The target was a plasmid stabilization system protein from Bacteroidota. Its binding site combined helix and strand surfaces with loops rich in aromatic and positively charged side chains.

Target sequence: MKYNLDFIDEVNEDVANAYKFYESKRTGLGEEFLKHLETYFDRIQSEPFHFPEKRKPYREAFIKRFPYIIVYEIVEKSIIIYAIFNTWQDPDKNLAKNI

Starting minibinder, 83 residues: QEKSAFEQAEELKTALESGSISDEELKEKKAELLAAQERLFSEHPNSSEAIKLWNDVMAALPAQDPDFDFSEEHEKFEALFNQ

The predicted pose of the binder on its target:
Amino acid sequence: MKYNLDFIDEVNEDVANAYKFYESKRTGLGEEFLKHLETYFDRIQSEPFHFPEKRKPYREAFIKRFPYIIVYEIVEKSIIIYAIFNTWQDPDKNLAKNI
Amino acid sequence: QEKSAFEQAEELKTALESGSISDEELKEKKAELLAAQERLFSEHPNSSEAIKLWNDVMAALPAQDPDFDFSEEHEKFEALFNQ
Repeated sequence: MKYNLDFIDEVNEDVANAYKFYESKRTGLGEEFLKHLETYFDRIQSEPFHFPEKRKPYREAFIKRFPYIIVYEIVEKSIIIYAIFNTWQDPDKNLAKNI
Repeated sequence: QEKSAFEQAEELKTALESGSISDEELKEKKAELLAAQERLFSEHPNSSEAIKLWNDVMAALPAQDPDFDFSEEHEKFEALFNQ
């Protein structure tokens, strides 16, 4: 059984911001980040209950090579991706952790 | 010579941001990560300056070693901030 993977609109901005951040560190690093992110989306879609439910009903998948968290929820046959943000949040931008 | 937790993290950042870090130095700096992280956040809990500095350290490492696994660093960080 394959779950539908749905993204709220804000995730596009999250991805774009993370991409720009890593590209600013090294040309091509943003592309590596996107590849790992896609791999994690595939894992979430195939094994949606694998990652821990840190704050009900939300689950958090940690991207081990790029320290970012994917926040999602399983609703029936759908997976809703709510956010991606780095694990060492800037206090001035702490809103991403308060989903 | 005693370095502060901030000085230790700054040295890690500088070394990892180097465009020419040697394999031996990279191995040495990677081995220092968990202890440096624990010290920085134990001595400076909820410090925005510590968080910003550590984000720079962690962001520099994928450029030097894109296969590096941050799982231990993440687990330790969660334990410090969820106490």

In the starting model, the binder's third helix gathered around target Trp88 and reached across to Phe21, Arg26 and Leu29. The following loop ran along target Lys64 and Arg65, and the fourth helix lay against Phe62, Ile69, Thr87 and Trp88. All structures and changes in binding described here came from prediction, not from measurement.

## Design 1: Phe70Tyr

Phe70Tyr, in the binder's loop, made the modelled interaction weaker than in the starting design. Phe70 had nestled among target Phe62, Lys64, Arg65 and Pro67, sharing a backbone hydrogen bond with Lys64. Tyrosine adds only a hydroxyl, which may have lacked room or a polar partner, but the variant could not be placed reliably on the target.

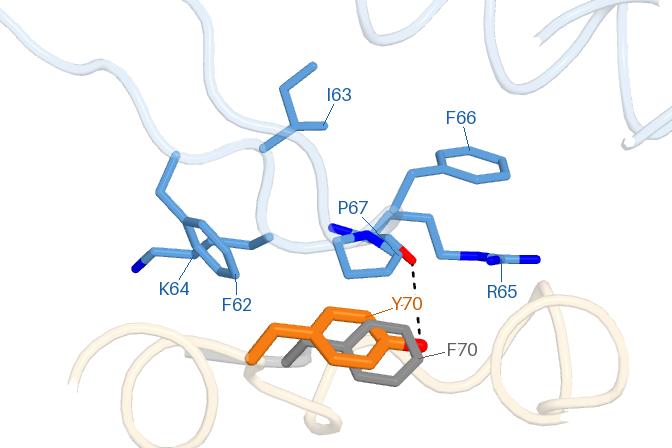
Phe70Tyr, with the old side chain in gray, the new one in orange, and target residues including Phe62, Lys64 and Pro67 in blue. These views use one predicted model apiece and draw its polar contacts as dashes; the text follows the consensus of the predictions, so the two can differ.

## Design 2: Ala63Glu + Phe68Asn

Computed binding went down with Ala63Glu + Phe68Asn. In the third helix, Ala63 had rested on target Arg26 and hydrogen-bonded to it through the backbone, while loop residue Phe68 had only grazed Lys64 and Arg65. No dependable complex emerged, and the effects of the two swaps could not be separated.

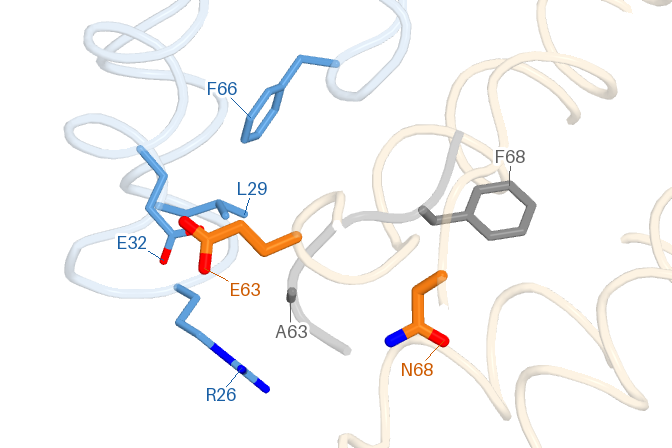
Ala63Glu + Phe68Asn, overlaid on the earlier pose near target Arg26, Leu29, Glu32 and Phe66.

## Design 3: Phe41Trp + Gln64Ser

Phe41Trp + Gln64Ser was predicted to diminish binding. Phe41, in the second helix, had just reached target Trp88, and Gln64, in the third, had no lasting partner. A larger ring might have crowded Trp88, though the binder's placement was too uncertain to tell.

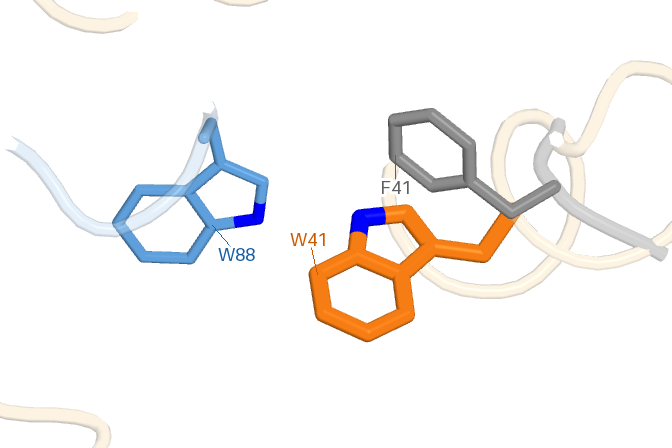
Phe41Trp, overlaid on the earlier pose beside target Trp88.

## Design 4: Ala63Thr

Ala63Thr on its own brought a predicted loss and left the binding mode unresolved. Threonine branches close to the backbone and suits helices less well than alanine. Together with the earlier glutamate, this suggested that the spot against target Arg26 preferred a small side chain.

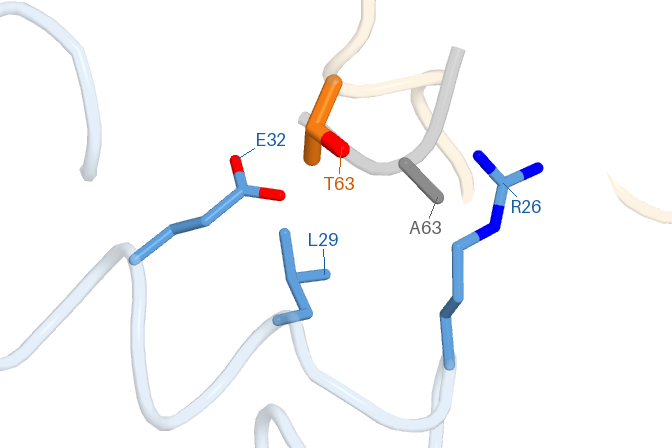
Ala63Thr, set on the earlier pose with target Arg26, Leu29 and Glu32.

## Design 5: Glu78Arg

Glu78Arg, a charge reversal in the fourth helix, was expected to reduce affinity. Glu78 had sat just within reach of target Lys54, so arginine plausibly turned a mild attraction into repulsion. There was no trustworthy model of the new complex to confirm this.

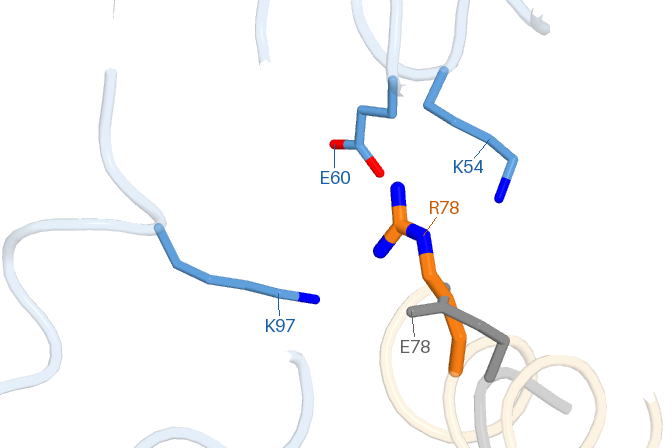
Glu78Arg, overlaid on the earlier pose near target Lys54, Glu60 and Lys97.

## Design 6: Ile51Asp + Asp69Ser

With Ile51Asp + Asp69Ser, the modelled interaction got weaker. Ile51, in the third helix, had leaned on target Trp88 and Gln89, and loop residue Asp69 on Lys64. The new contacts were uncertain, but either swap could have hurt: one put a charge against an aromatic ring, and the other removed a negative charge beside a lysine.

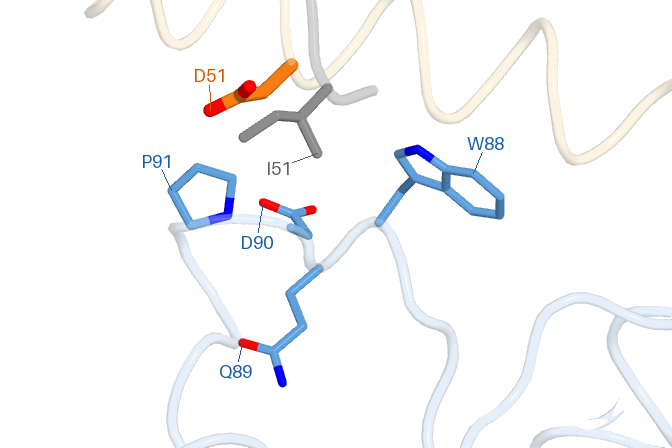
Ile51Asp, set on the earlier pose beside target Trp88, Gln89, Asp90 and Pro91.

## Design 7: Ser48Ala + Phe68Leu

Ser48Ala + Phe68Leu sent computed binding down. Ser48, in the third helix, had made no consistent contact with the target, and Phe68 only marginal ones. Those contacts did not explain the loss, and the variant had no well-defined position.

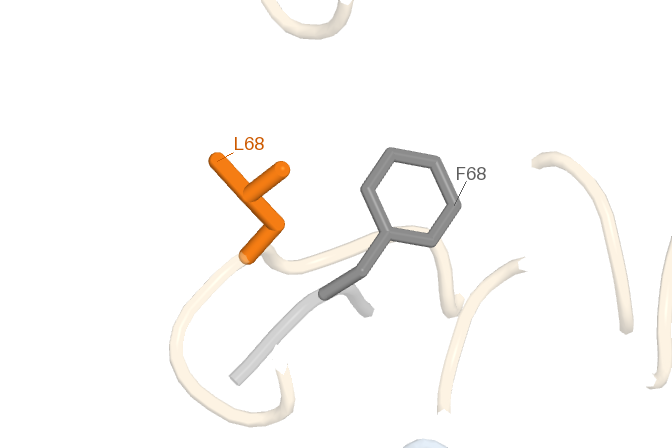
Phe68Leu, overlaid on the earlier pose, with no target residue near enough to draw.

## Design 8: Pro66Leu

The loop swap Pro66Leu was predicted to diminish binding, so the starting design remained the running best. Pro66 had only brushed target Glu32 and Arg65. Proline restricts the backbone and may have helped shape the loop, although the variant gave no reliable complex in which to check.

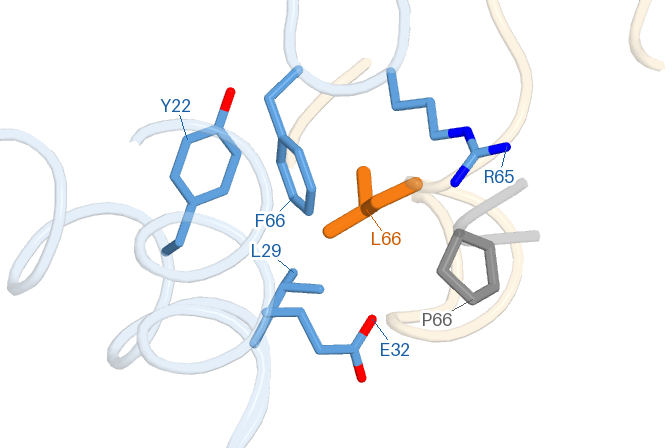
Pro66Leu, set on the earlier pose near target Leu29, Glu32, Arg65 and Phe66.

## Design 9: Ser48Lys + Pro62Ser

Ser48Lys + Pro62Ser, both in the third helix, produced a large predicted gain and became the running best. Where Ser48 had lacked a partner, Lys48 reached target Asp90 and formed a salt bridge with Asp92. Ser62 gave up proline's contact with target Leu29, kept the one with Phe66, and added hydrogen bonds with Arg65 involving each residue's backbone.

Elsewhere, binder Gln37 and Glu73 settled against target Trp88, and binder Asp56 paired with Lys25. Removing a proline may have relaxed the helix into a better fit, but neither swap was tested alone, so the credit belonged to the pair.

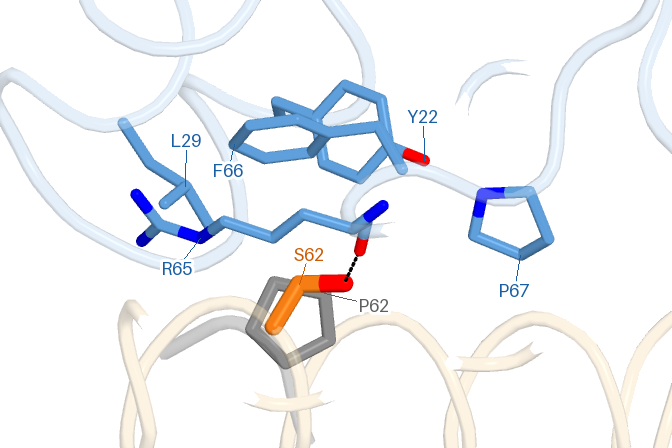
Pro62Ser among target Tyr22, Leu29, Arg65, Phe66 and Pro67.

## Design 10: Glu78Gln

Glu78Gln left computed binding about level with the new running best and was not kept. Glu78 had by now formed a salt bridge with target Lys54, while lying near the like-charged Glu60. Neutral glutamine only skimmed Glu60 and Ile69, so the removal of an attraction and a repulsion may have evened out. Binder Lys48, Ile51 and Glu73 also lost some packing, at no evident net cost.

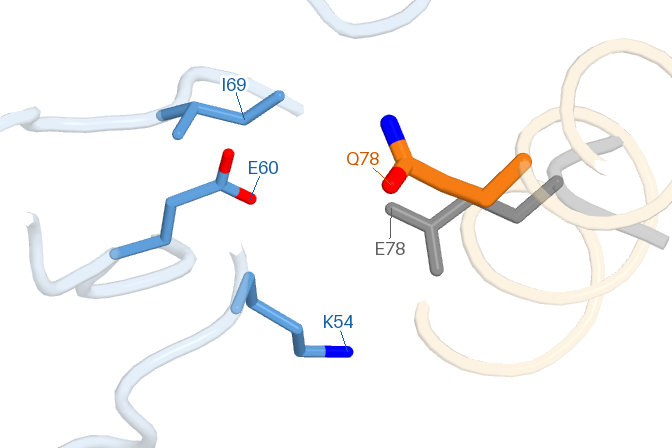
Glu78Gln with target Lys54, Glu60 and Ile69.

## Design 11: Leu16Gln + Met58Pro

Leu16Gln + Met58Pro made the modelled interaction far weaker. Position 16, in the first helix, had no regular target contact in either form. Pro58 still touched target Trp88, as methionine had, but binder Phe41 and Ile51 lost their packing there, and Lys48 left Asp90. New contacts from binder Phe6 to Lys25 and Trp54 to the Trp88 backbone did not compensate. Proline may have distorted the third helix, or glutamine may have unsettled the binder's fold.

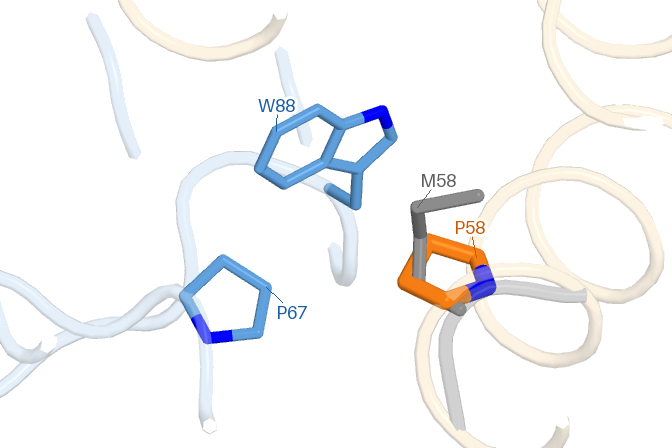
Met58Pro beside target Pro67 and Trp88.

## Design 12: Ser62Asp + Ser71Met

A large predicted loss followed Ser62Asp + Ser71Met. Ser62 had hydrogen-bonded with target Arg65 and rested on Phe66, whereas Ser71, in the fourth helix, had scarcely met Phe62 and Lys64. A charged aspartate might fit poorly so close to the target's backbone, but with two swaps and no convincing placement, the cause stayed open.

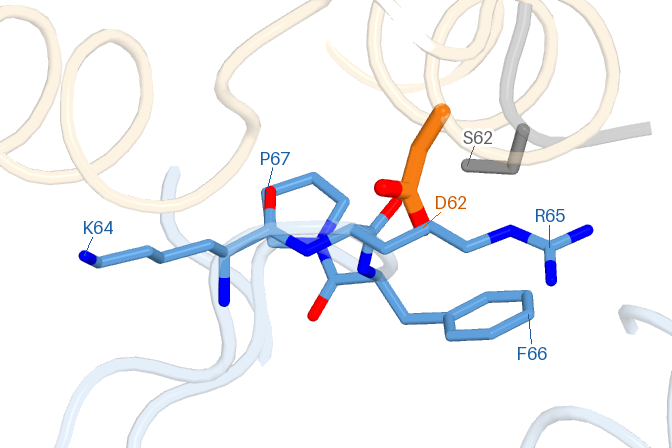
Ser62Asp, overlaid on the earlier pose along target Lys64, Arg65, Phe66 and Pro67.

## Design 13: Phe68Ala

Phe68Ala was predicted to boost binding and joined the running best. The bulky ring had made only glancing contact with target Lys64 and Arg65, whereas alanine tucked against Arg65, perhaps because the loop could sit closer. Binder Lys48 lost its contact with target Asp90.

Asparagine and leucine had both appeared here in designs with predicted losses. Both are larger than alanine, but each came with a second swap and in the starting sequence, so those results had not ruled out the position.

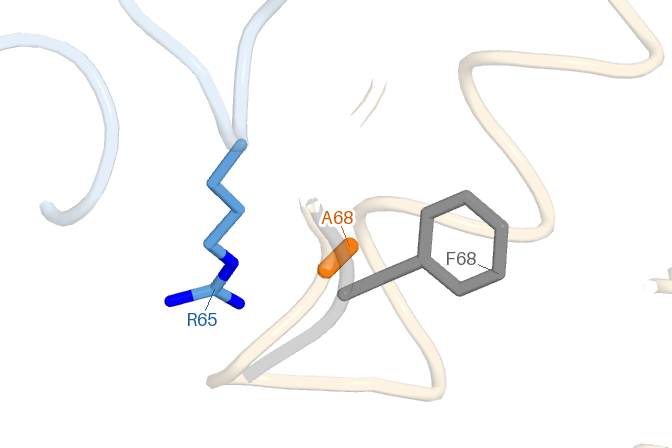
Phe68Ala next to target Arg65.

## Design 14: Ala59Gly

Computed binding went down with Ala59Gly, in the third helix. The alanine methyl had fitted against target Phe21, Tyr22 and Lys25, a patch that glycine hardly reached. Binder Asn55 and Ser62 also lost hydrogen bonds to the target's backbone, although Asp65 and Pro66 gained bonds to target Arg65. Glycine probably cost both packing and helix stability.

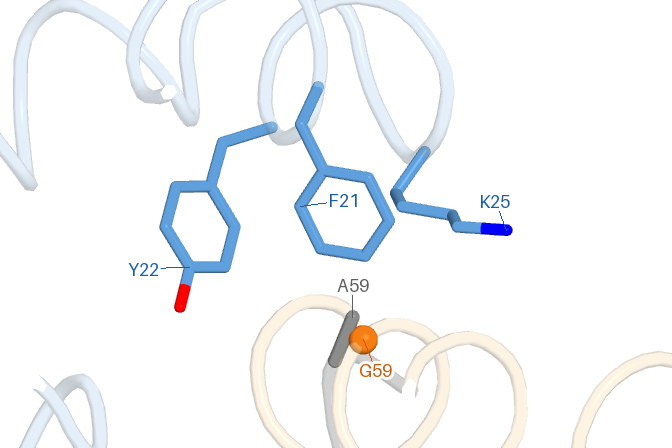
Ala59Gly facing target Phe21, Tyr22 and Lys25.

## Design 15: Asn55Glu

Asn55Glu, in the same helix, was expected to enhance affinity and was carried forward. Asparagine had hydrogen-bonded to target Asn86 and the Trp88 backbone. Glutamate bonded to Asn86 and Gln89 and also lay against Phe21 and Asn86. Its extra length apparently let it combine packing with polar contacts, outweighing the loss of binder Ile51's contact with Gln89.

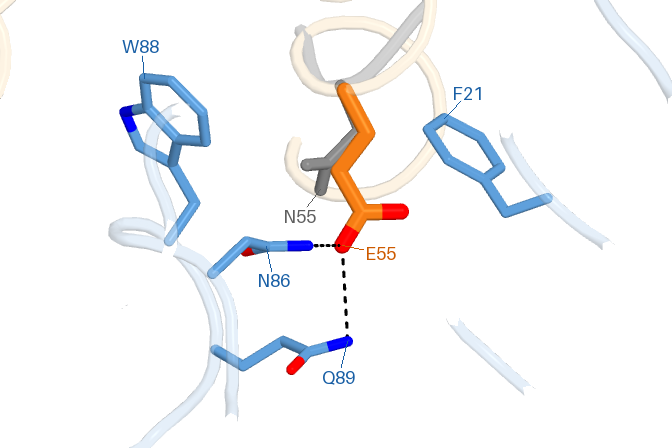
Asn55Glu among target Phe21, Asn86, Trp88 and Gln89.

## Design 16: His74Tyr

His74Tyr, in the fourth helix, gave a predicted loss against the updated running best. Both rings covered target Phe62, Ile69 and Thr87, but tyrosine hydrogen-bonded to Glu60 in place of Thr87. Binder Ile51 regained target Gln89, yet Glu55 lost its bond to Asn86, and Gln37 traded its bond to Trp88 for packing. The longer side chain may have nudged these polar pairs out of alignment.

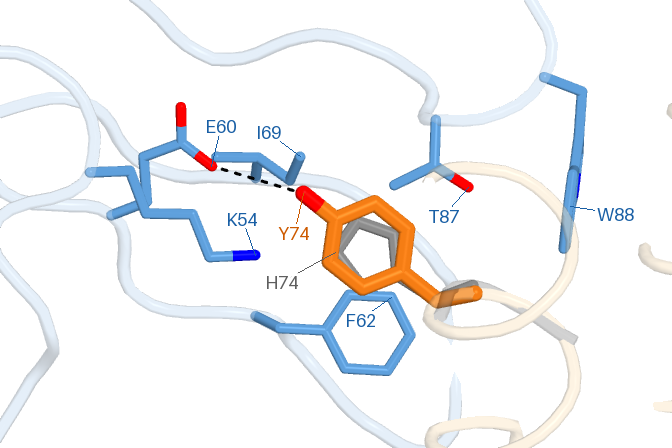
His74Tyr with target residues including Glu60, Phe62, Ile69 and Thr87.

## Design 17: Asp56Glu + Ser71Thr

The conservative pair Asp56Glu + Ser71Thr weakened the modelled interaction. Glu56 preserved the third helix's salt bridge to target Lys25, and Thr71 stayed as peripheral as serine. Binder Glu55 slipped off target Phe21, while binder Phe81 picked up Pro91. These shifts offered no clear explanation.

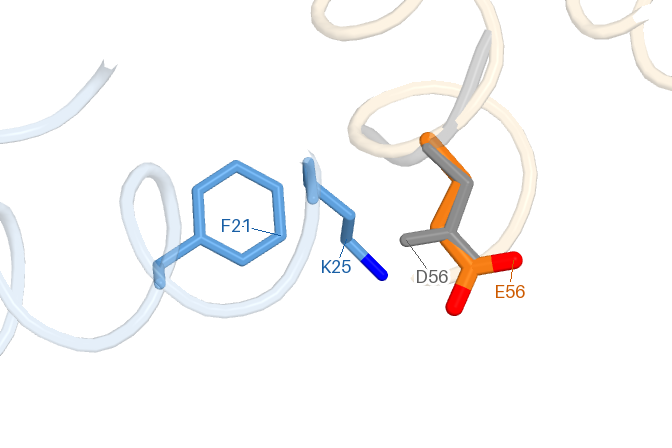
Asp56Glu near target Phe21 and Lys25.

## Design 18: Phe77Trp

Phe77Trp, in the fourth helix, was predicted to diminish binding sharply. Tryptophan retained the packing against target Thr87 and Trp88 and even added a hydrogen bond to the Thr87 backbone. However, binder Gln37 exchanged its bond to Trp88 for packing, and Glu55 lost both its Phe21 contact and its Asn86 bond. The larger ring seemed to gain locally at the expense of the surrounding interface.

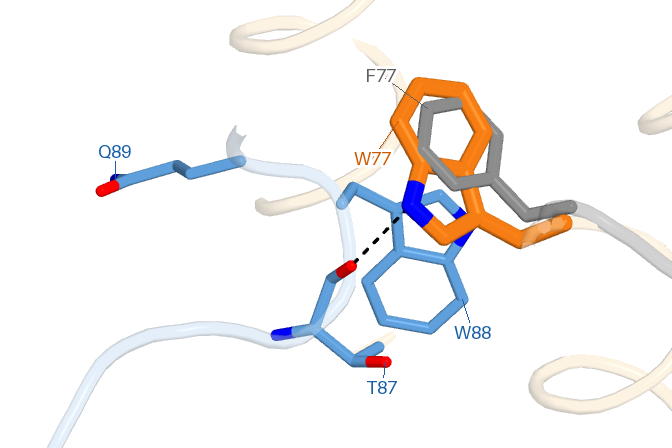
Phe77Trp beside target Thr87, Trp88 and Gln89.

## What the predictions favored

The overall best was design 15, which carried Ser48Lys + Asn55Glu + Pro62Ser + Phe68Ala. It had a confidently modelled interface and a large predicted gain over the start.

Final sequence: QEKSAFEQAEELKTALESGSISDEELKEKKAELLAAQERLFSEHPNSKEAIKLWEDVMAALSAQDPDADFSEEHEKFEALFNQ

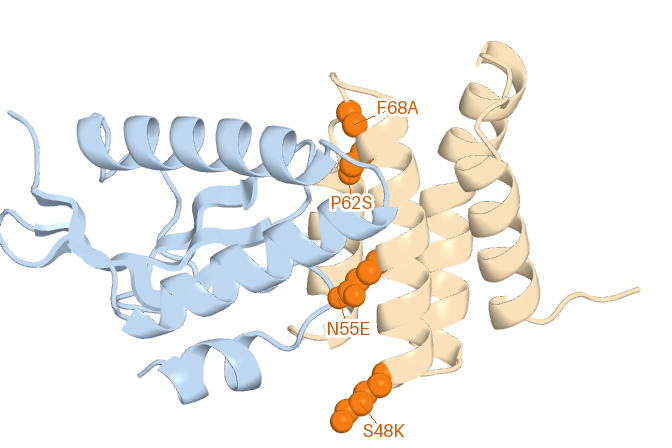
The final complex, with the target in pale blue, the binder in pale orange, and side chains that differ from the start as orange spheres.

The predictions favored a hydrophobic cradle for target Trp88, built from binder Phe41, Ile51, Trp54, Met58 and Phe77, with a hydrogen bond from Gln37. Binder Phe70 held the target loop around Arg65, and His74 covered Phe62, Ile69 and Thr87. Small side chains suited the close approaches: Ala59 at target Phe21 and Tyr22, Ala63 at Arg26 and Leu29, and Ser62 and Ala68 at Arg65.

Among polar positions, the models favored glutamate at 55, reaching target Asn86 and Gln89, and retained acids at 56 and 78 opposite Lys25 and Lys54, although glutamine served about as well at 78. Lys48 was less certain, since it arrived together with Ser62 and ended near the like-charged target Lys93, without its earlier salt bridge.

The predictions argued against larger rings at binder positions 70, 74 and 77, glycine at 59, threonine at 63, leucine in place of Pro66 and arginine at 78. Paired swaps also cast doubt on proline at 58 and aspartate at 51 or 62. An added hydrogen bond was not enough to raise computed binding when the contacts around target Asn86 and Trp88 suffered.